Scientist: The target is the carboxylesterase Culp1 from Mycobacterium tuberculosis: DPCSDIAVVFARGTHQASGLGDVGEAFVDSLTSQVGGRSIGVYAVNYPASDDYRASASNGSDDASAHIQRTVASCPNTRIVLGGYSQGATVIDLSTSAMPPAVADHVAAVALFGEPSSGFSSMLWGGGSLPTIGPLYSSKTINLCAPDDPICTGGGNIMAHVSYVQSGMTSQAATFAANRLDHAG

The starting binder is a nanobody: EVQLVESGGGLVQPGGSLTLSCAASGFTSIPFIMAWYRQAPGKKRELVAFIFIGGGTGYMDSVKGRFTISRDNAKNSVYLQMNSLRAEDTAVYYCAAPTNTFSDSSWGQGTLVTVSS

Predicted complex (target, then binder):
Amino acid sequence: DPCSDIAVVFARGTHQASGLGDVGEAFVDSLTSQVGGRSIGVYAVNYPASDDYRASASNGSDDASAHIQRTVASCPNTRIVLGGYSQGATVIDLSTSAMPPAVADHVAAVALFGEPSSGFSSMLWGGGSLPTIGPLYSSKTINLCAPDDPICTGGGNIMAHVSYVQSGMTSQAATFAANRLDHAG
Amino acid sequence: EVQLVESGGGLVQPGGSLTLSCAASGFTSIPFIMAWYRQAPGKKRELVAFIFIGGGTGYMDSVKGRFTISRDNAKNSVYLQMNSLRAEDTAVYYCAAPTNTFSDSSWGQGTLVTVSS
């Protein structure tokens, strides 16, 4: 059967190779270990992840939105988990703000890592307000920002932005998502 | 082993300009991110600017519009163009990049910038 019990849609960070990236892979591996025998389908958002940040993130949002909506249409019982790291978090912000409201009922959890939100990050978005998670998703989102990560806290430790796997935050997010998958029945 | 060598520091009057350079060697791949930090006497080292491998940048508020970070991936070098210098920019400036293992940062020896009338 082409429908999985759980579908993960994950957007990687800037300049990571096509696929999930290290944060996405660690998140999926941890989630898989926590959901028992339930099947997981995994989709890596297909987008440039380039320095043309606004255009790249918008392309990512279009790809993620299309895939999520196809999943809802084809697999209405599949529980969806969204995730994004760095630019990929912006992709998920844009996607959750753009999709029809009914899609939110099919999304069990959202995991964001290093979401750009600080003064250091404002130039990535051309000086305007950085996107945030769509409001229908805020209660089902875990938003993790490593201490001193300049991208999301304005702190001064550039290594914090690449620490999400080593710090265990991908496992923390996977536990959050697994708990939501269990409680929503 | 990874080495970072800063140069270009010196004495300059307020309103002046300097370009700092950082030559990197010993990396197995081009660093994903490179950064300039500075440390004034008696103060903590602070992040000034960073640049991703593809050219995306970020700046501390007090230097926006005055400083420009850039990199040349073919030369494995990073630069900091400092314009409209002020006395509070006086500091030792350090180039930083993640080590090959991504468990720590490599730092250069620093280059002193003194802004004095």
């Amino acid at each position: 059967d082409p429908c999985s019990d759980i579908a993960v849609v994950f957007a990687r960070g800037t300049h990571q190779a096509s696929g999930l990236g290290d944060v996405g892979e660690a998140f999926v591996d941890s989630l898989t270990s926590q959901v028992g025998g339930r099947s997981i389908g995994v989709y890596a958002v297909n987008y440039p992840a380039s320095d043309d940040y606004r255009a790249s993130a918008s392309n990512g949002s279009d790809d993620a939105s299309a895939h999520i909506q196809r999943t809802v249409a084809s697999c209405p019982n599949t529980r969806i988990v969204l995730g994004g790291y760095s630019q990929g978090a912006t992709v998920i912000d844009l996607s959750t703000s753009a999709m029809p409201p009914a899609v939110a009922d099919h999304v069990a959890a959202v995991a964001l890592f290093g979401e750009p939100s600080s003064g250091f990050s404002s130039m990535l978005w051309g000086g305007g307000s950085l996107p945030t998670i769509g409001p229908l998703y805020s209660s089902k989102t875990i938003n993790l920002c490593a201490p001193d990560d300049p991208i999301c806290t304005g702190g001064g430790n550039i290594m914090a932005h690449v620490s999400y796997v080593q710090s265990g935050m991908t496992s923390q997010a996977a536990t959050f998502a697994a708990n939501r998958l269990d409680h929503a029945g | 082993e990874v080495q970072l060598v800063e140069s270009g520091g010196g004495l300059v009057q307020p309103g002046g300009s300097l370009t700092l350079s950082c030559a990197a060697s010993g990396f197995t791949s081009i660093p994903f991110i490179m950064a300039w930090y500075r440390q004034a006497p008696g103060k903590k080292r602070e992040l000034v600017a960073f640049i991703f491998i593809g050219g995306g940048t970020g700046y501390m508020d007090s230097v926006k519009g005055r400083f420009t970070i850039s990199r040349d991936n073919a030369k494995n070098s990073v630069y900091l163009q400092m314009n409209s210098l002020r006395a509070e920019d006086t500091a030792v400036y350090y180039c930083a990049a993640p080590t090959n293992t991504f468990s720590d940062s490599s730092w250069g020896q620093g280059t002193l910038v003194t802004v004095s009338s």

Where do they meet?

Colleague: The site spans helices and loops, including the target's hydrophobic F120, P150, I151, I158, M159 and V162 and its polar H15 and D51. The nanobody uses all three CDR loops and part of its framework. Numbering runs sequentially along each chain, without an antibody scheme. All structures and outcomes are computed rather than measured, with each mutation judged by how a model scores the interface.

Scientist: What does D104G do? In the binder's CDR3, D104 only grazes target M159.

Colleague: It is predicted to destabilize the complex, so the starting design stays. The variant cannot be placed reliably on the target, leaving no contacts to explain the result.

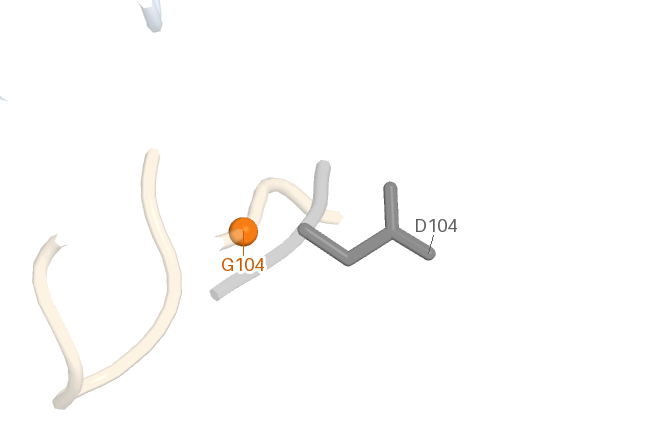
D104G, with the old side chain gray and the new residue orange; target residues, blue in these close-ups, are too distant to appear. Dashes in these pictures mark polar contacts in a single prediction; some don't hold up in repeat predictions, and the text doesn't count them.

Scientist: What about G58M in CDR2, where the glycine brushes target F120?

Colleague: That variant is far inferior by the score and is dropped. Its position on the target is uncertain. Methionine may need more room than this spot offers.

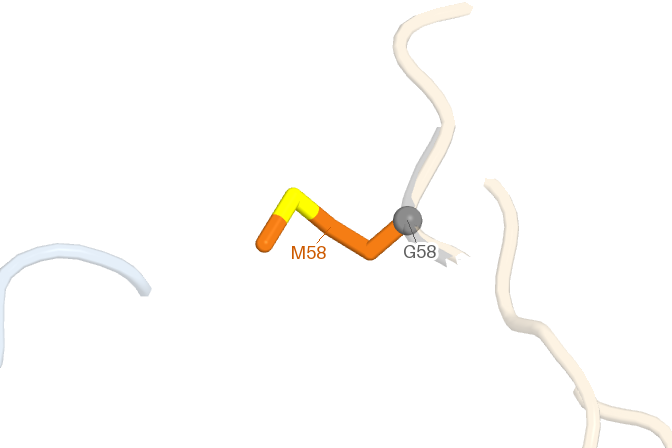
G58M, with the old binder laid onto the new pose and no target residue near enough to draw.

Scientist: And G58A, at that same glycine beside target F120?

Colleague: It is predicted to boost binding and becomes the best design so far. A58 rests against target F120 and M123. Binder F50 gains target P150 and I158, and binder F52 gains L124, although binder M60 leaves F120 and binder K64 loses its hydrogen bonds to G119 and S122. A methyl group probably fills a small hydrophobic gap that glycine leaves open and methionine overfills.

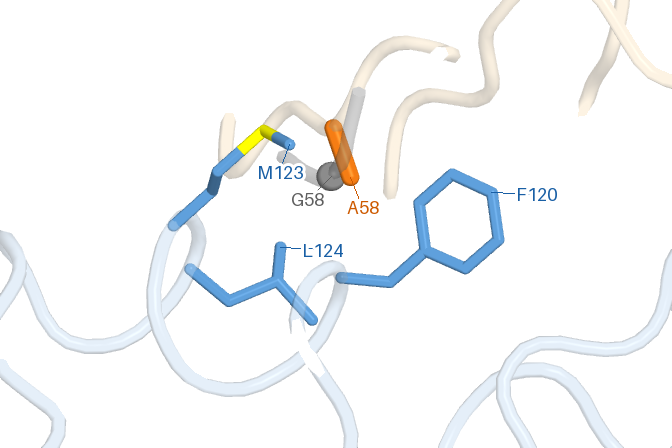
G58A with target F120, M123 and L124.

Scientist: With A58 in place, binder G55 only skims target D51. How does G55K fare?

Colleague: Predicted binding is essentially unchanged, and G55 stays. The lysine finds no lasting partner, which suggests it faces solvent. Elsewhere, target I158 trades binder F50 for P98, and binder S105 loses target M159.

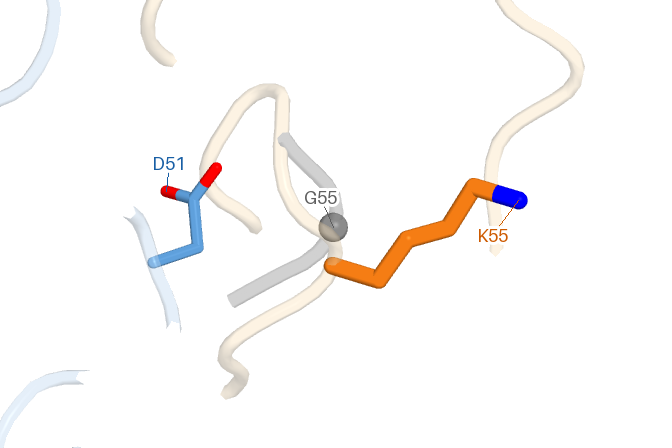
G55K with target D51.

Scientist: Suppose F50M, Y59K and S103T come together. Binder F50 lies against target F120, L124, P150, I151 and I158. Binder Y59 grazes F120 and M123, and binder S103 meets Q166.

Colleague: The combination is predicted to destabilize the complex greatly and is discarded. M50 keeps only target F120 and P150, while K59 and T103 hold no steady contact. The binder shifts, its S29 and F32 reaching target H15 and T14 as its L47 leaves F120 and P150. Losing the broad aromatic ring is a plausible cause, but the mutations are not separated.

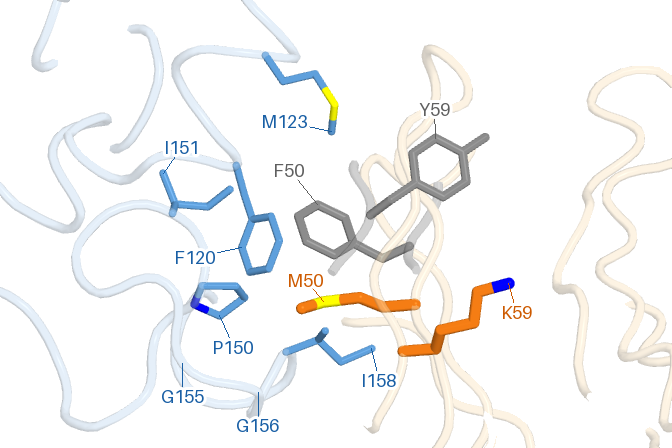
F50M and Y59K with target residues including F120, M123, P150, I151 and I158.

Scientist: What happens with F52I? That CDR2 ring sits against target L124 and I151.

Colleague: The variant is inferior by the score, so F52 remains. I52 touches target Y53, F120 and L124 in a shifted pose. Binder F32 gains target T14, I151 and H161, but the framework suffers: Y37 loses its hydrogen bond to the target's I158 backbone, and L47 loses F120 and P150. The shorter, branched side chain seems to seat the nanobody less well.

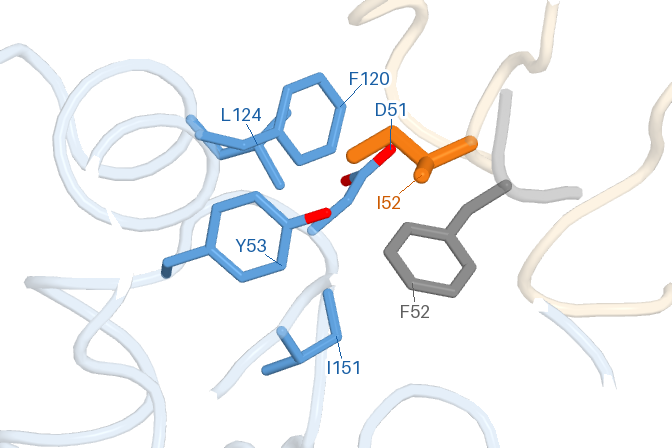
F52I with target D51, Y53, F120, L124 and I151.

Scientist: How about F32L, T57S and A58G? In CDR1, F32 contacts target V162. Binder T57 brushes target M123 and L124, and A58 rests on F120 and M123.

Colleague: Together they are predicted to diminish binding, and none is kept. L32 only skims target T14, H15, Y85 and V162, S57 remains marginal, and G58 just grazes F120. Despite some new contacts elsewhere, binder F50 loses target P150 and I158. That reverses gains seen with G58A, so the missing methyl probably contributes.

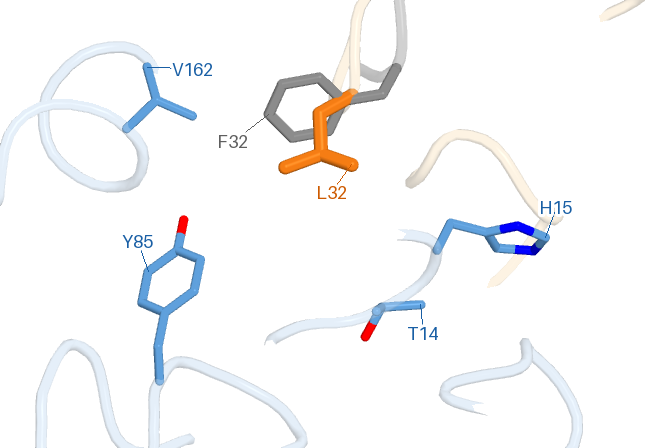
F32L with target T14, H15, Y85 and V162.

Scientist: And F32Y, P98A and S103A? The old residues touch target V162, M159 and Q166, respectively.

Colleague: This variant is far superior by the score and becomes the best design so far. Y32 lies against target T14 and hydrogen-bonds to its backbone. A98 contacts target I158 as well as M159, while A103 has no steady partner. The tyrosine hydroxyl may anchor CDR1, and removing proline may let CDR3 settle, but no single mutation can take the credit.

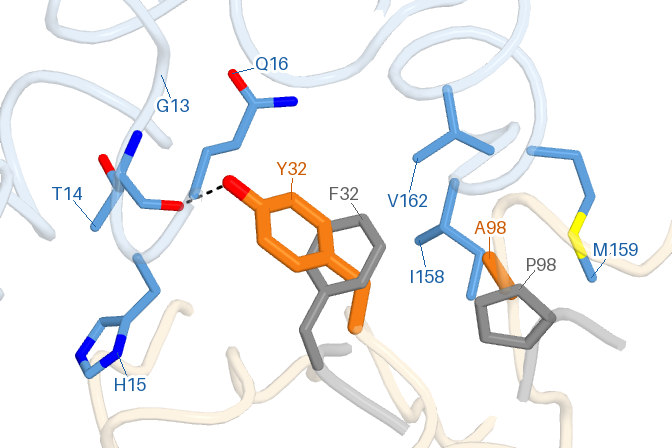
F32Y and P98A with target residues including T14, H15, I158, M159 and V162.

Scientist: Binder F52 now touches target L124, I151 and H161. What does F52W do?

Colleague: It is probably inferior by the score, and phenylalanine stays. W52 keeps the same partners. Binder L47 and A98 lose target I158, while contacts form with target M159, V162 and Q166. The larger ring may nudge the binder away from I158, though these mixed changes give no clear explanation.

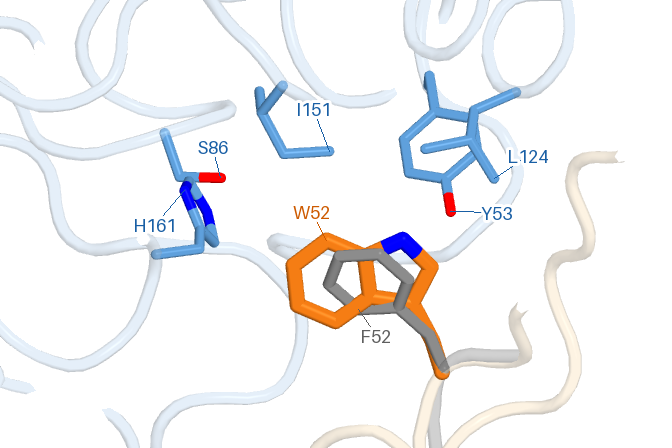
F52W with target Y53, S86, L124, I151 and H161.

Scientist: What about A58I, where the alanine sits against target F120 and M123?

Colleague: Binding is predicted to diminish sharply, so A58 is retained. No reliable arrangement of the complex emerges. Taken with glycine and methionine, this suggests a space that fits a methyl group and little more.

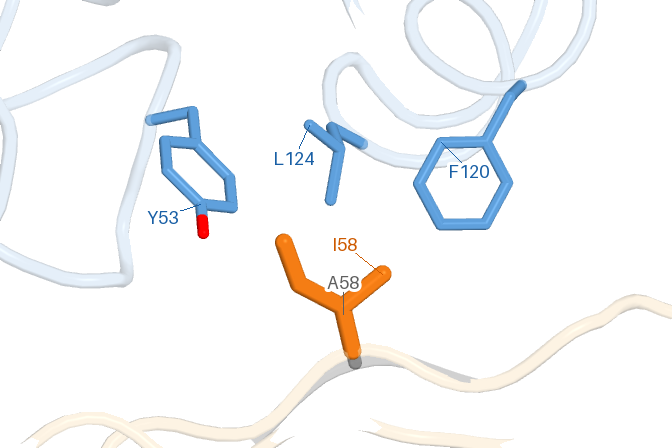
A58I with target Y53, F120 and L124, the old binder laid onto the new pose.

Scientist: How does D104G fare in the present design, where D104 has no steady contact with the target?

Colleague: Here it is predicted to stabilize the complex slightly, giving a new best design so far. G104 has no steady partner either, so contacts do not explain the gain. Since the same mutation is unfavorable in the starting design, its effect apparently depends on the surrounding sequence, perhaps the altered CDR3.

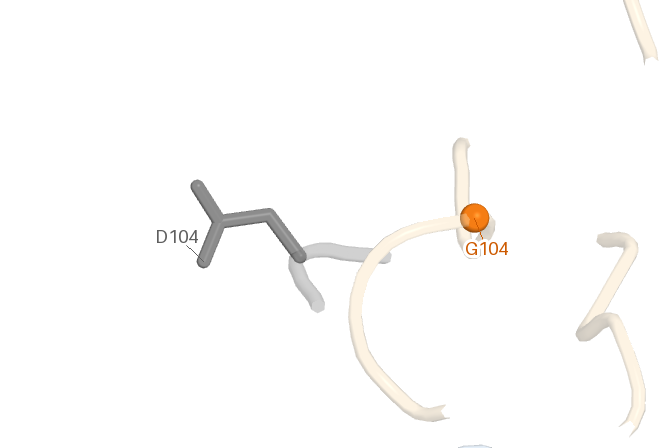
D104G, with the old binder laid onto the new pose and no target residue within drawing range.

Scientist: What of I33L? In CDR1, I33 presses against target I158 and H161.

Colleague: It is predicted to destabilize the complex substantially and is set aside. L33 keeps I158 but loses H161. Binder Y32 no longer lies against target T14, and binder F50 loses L124 and P150. Leucine matches isoleucine in size, so the branching position probably matters for seating neighboring residues.

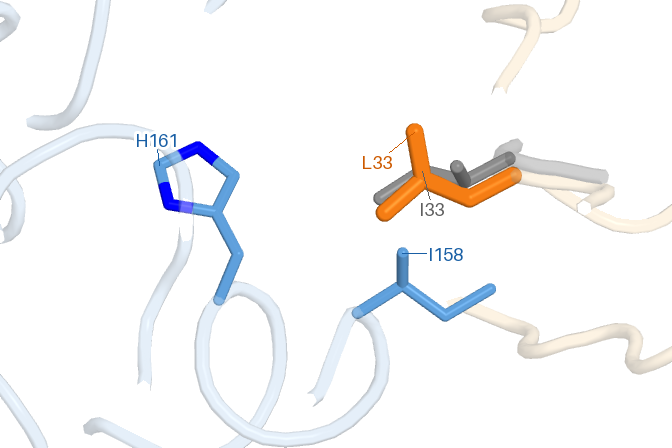
I33L with target I158 and H161.

Scientist: Consider N100S, F102G and S105D in CDR3. N100 grazes target D22 and V162. F102 contacts target M159, S163 and Q166 and shares a backbone-to-backbone hydrogen bond with V162. S105 touches target M159.

Colleague: The variant is about level by the score and is not carried forward. S100 and D105 keep their predecessors' contacts, G102 holds none steadily, and binder F52 loses target H161. Either F102 contributes less than its contacts suggest, or the other mutations compensate.

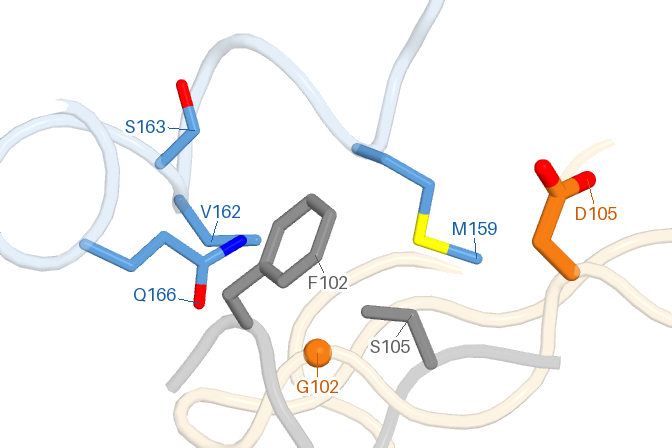
F102G and S105D with target M159, V162, S163 and Q166.

Scientist: And F50N, T57M and F102Y? Binder F50 spans target F120, L124, P150, I151 and I158, binder T57 brushes M123 and L124, and F102 has the contacts just described.

Colleague: These are predicted to diminish binding greatly, and none is adopted. The variant has no dependable pose from which to read contacts. A small polar asparagine would cover F50's hydrophobic patch poorly, but either accompanying mutation could also be responsible.

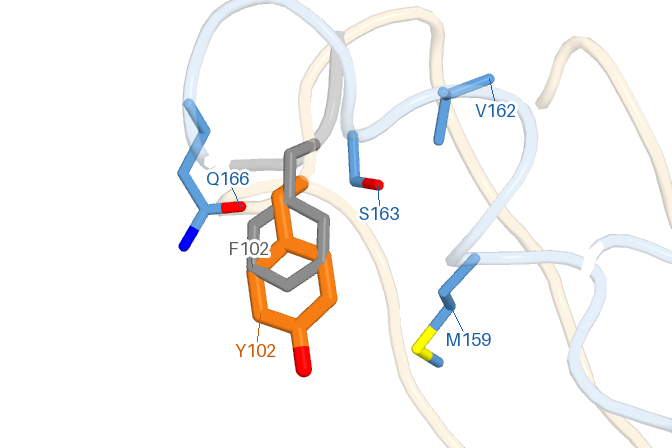
F102Y with target M159, V162, S163 and Q166.

Scientist: Which design is best overall?

Colleague: The one carrying F32Y, G58A, P98A, S103A and D104G. It is far superior to the start by the score, and its interface is confidently predicted.

Its sequence is: EVQLVESGGGLVQPGGSLTLSCAASGFTSIPYIMAWYRQAPGKKRELVAFIFIGGGTAYMDSVKGRFTISRDNAKNSVYLQMNSLRAEDTAVYYCAAATNTFAGSSWGQGTLVTVSS

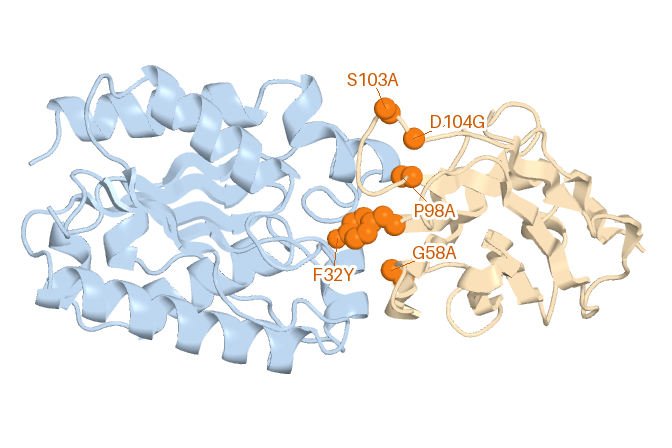
The whole final complex, target pale blue and binder pale orange, with side chains that differ from the start as orange spheres.

Scientist: What does this target want from a binder?

Colleague: The predictions favor a closely fitted hydrophobic surface: alanine at binder position 58 against target F120, M123 and L124, isoleucine at 33 against I158 and H161, and phenylalanine at 52 against L124, I151 and H161. Binder F50 and L47 cover the patch around target P150, though the case for F50 rests on combined mutations.

Around that core, binder Y32 and Y37 hydrogen-bond to the target backbone, and the backbone of binder G55 and G56 bonds to target D51. Y32, A98 and A103 are favored as a group, with CDR3 covering target M159, and G104 helps slightly in that setting.

The predictions argue against bulky residues at 58, leucine at 33, isoleucine and probably tryptophan at 52, and combinations that remove the ring at 50. At this site, hydrophobic side chains appear to help only when their size and shape fit.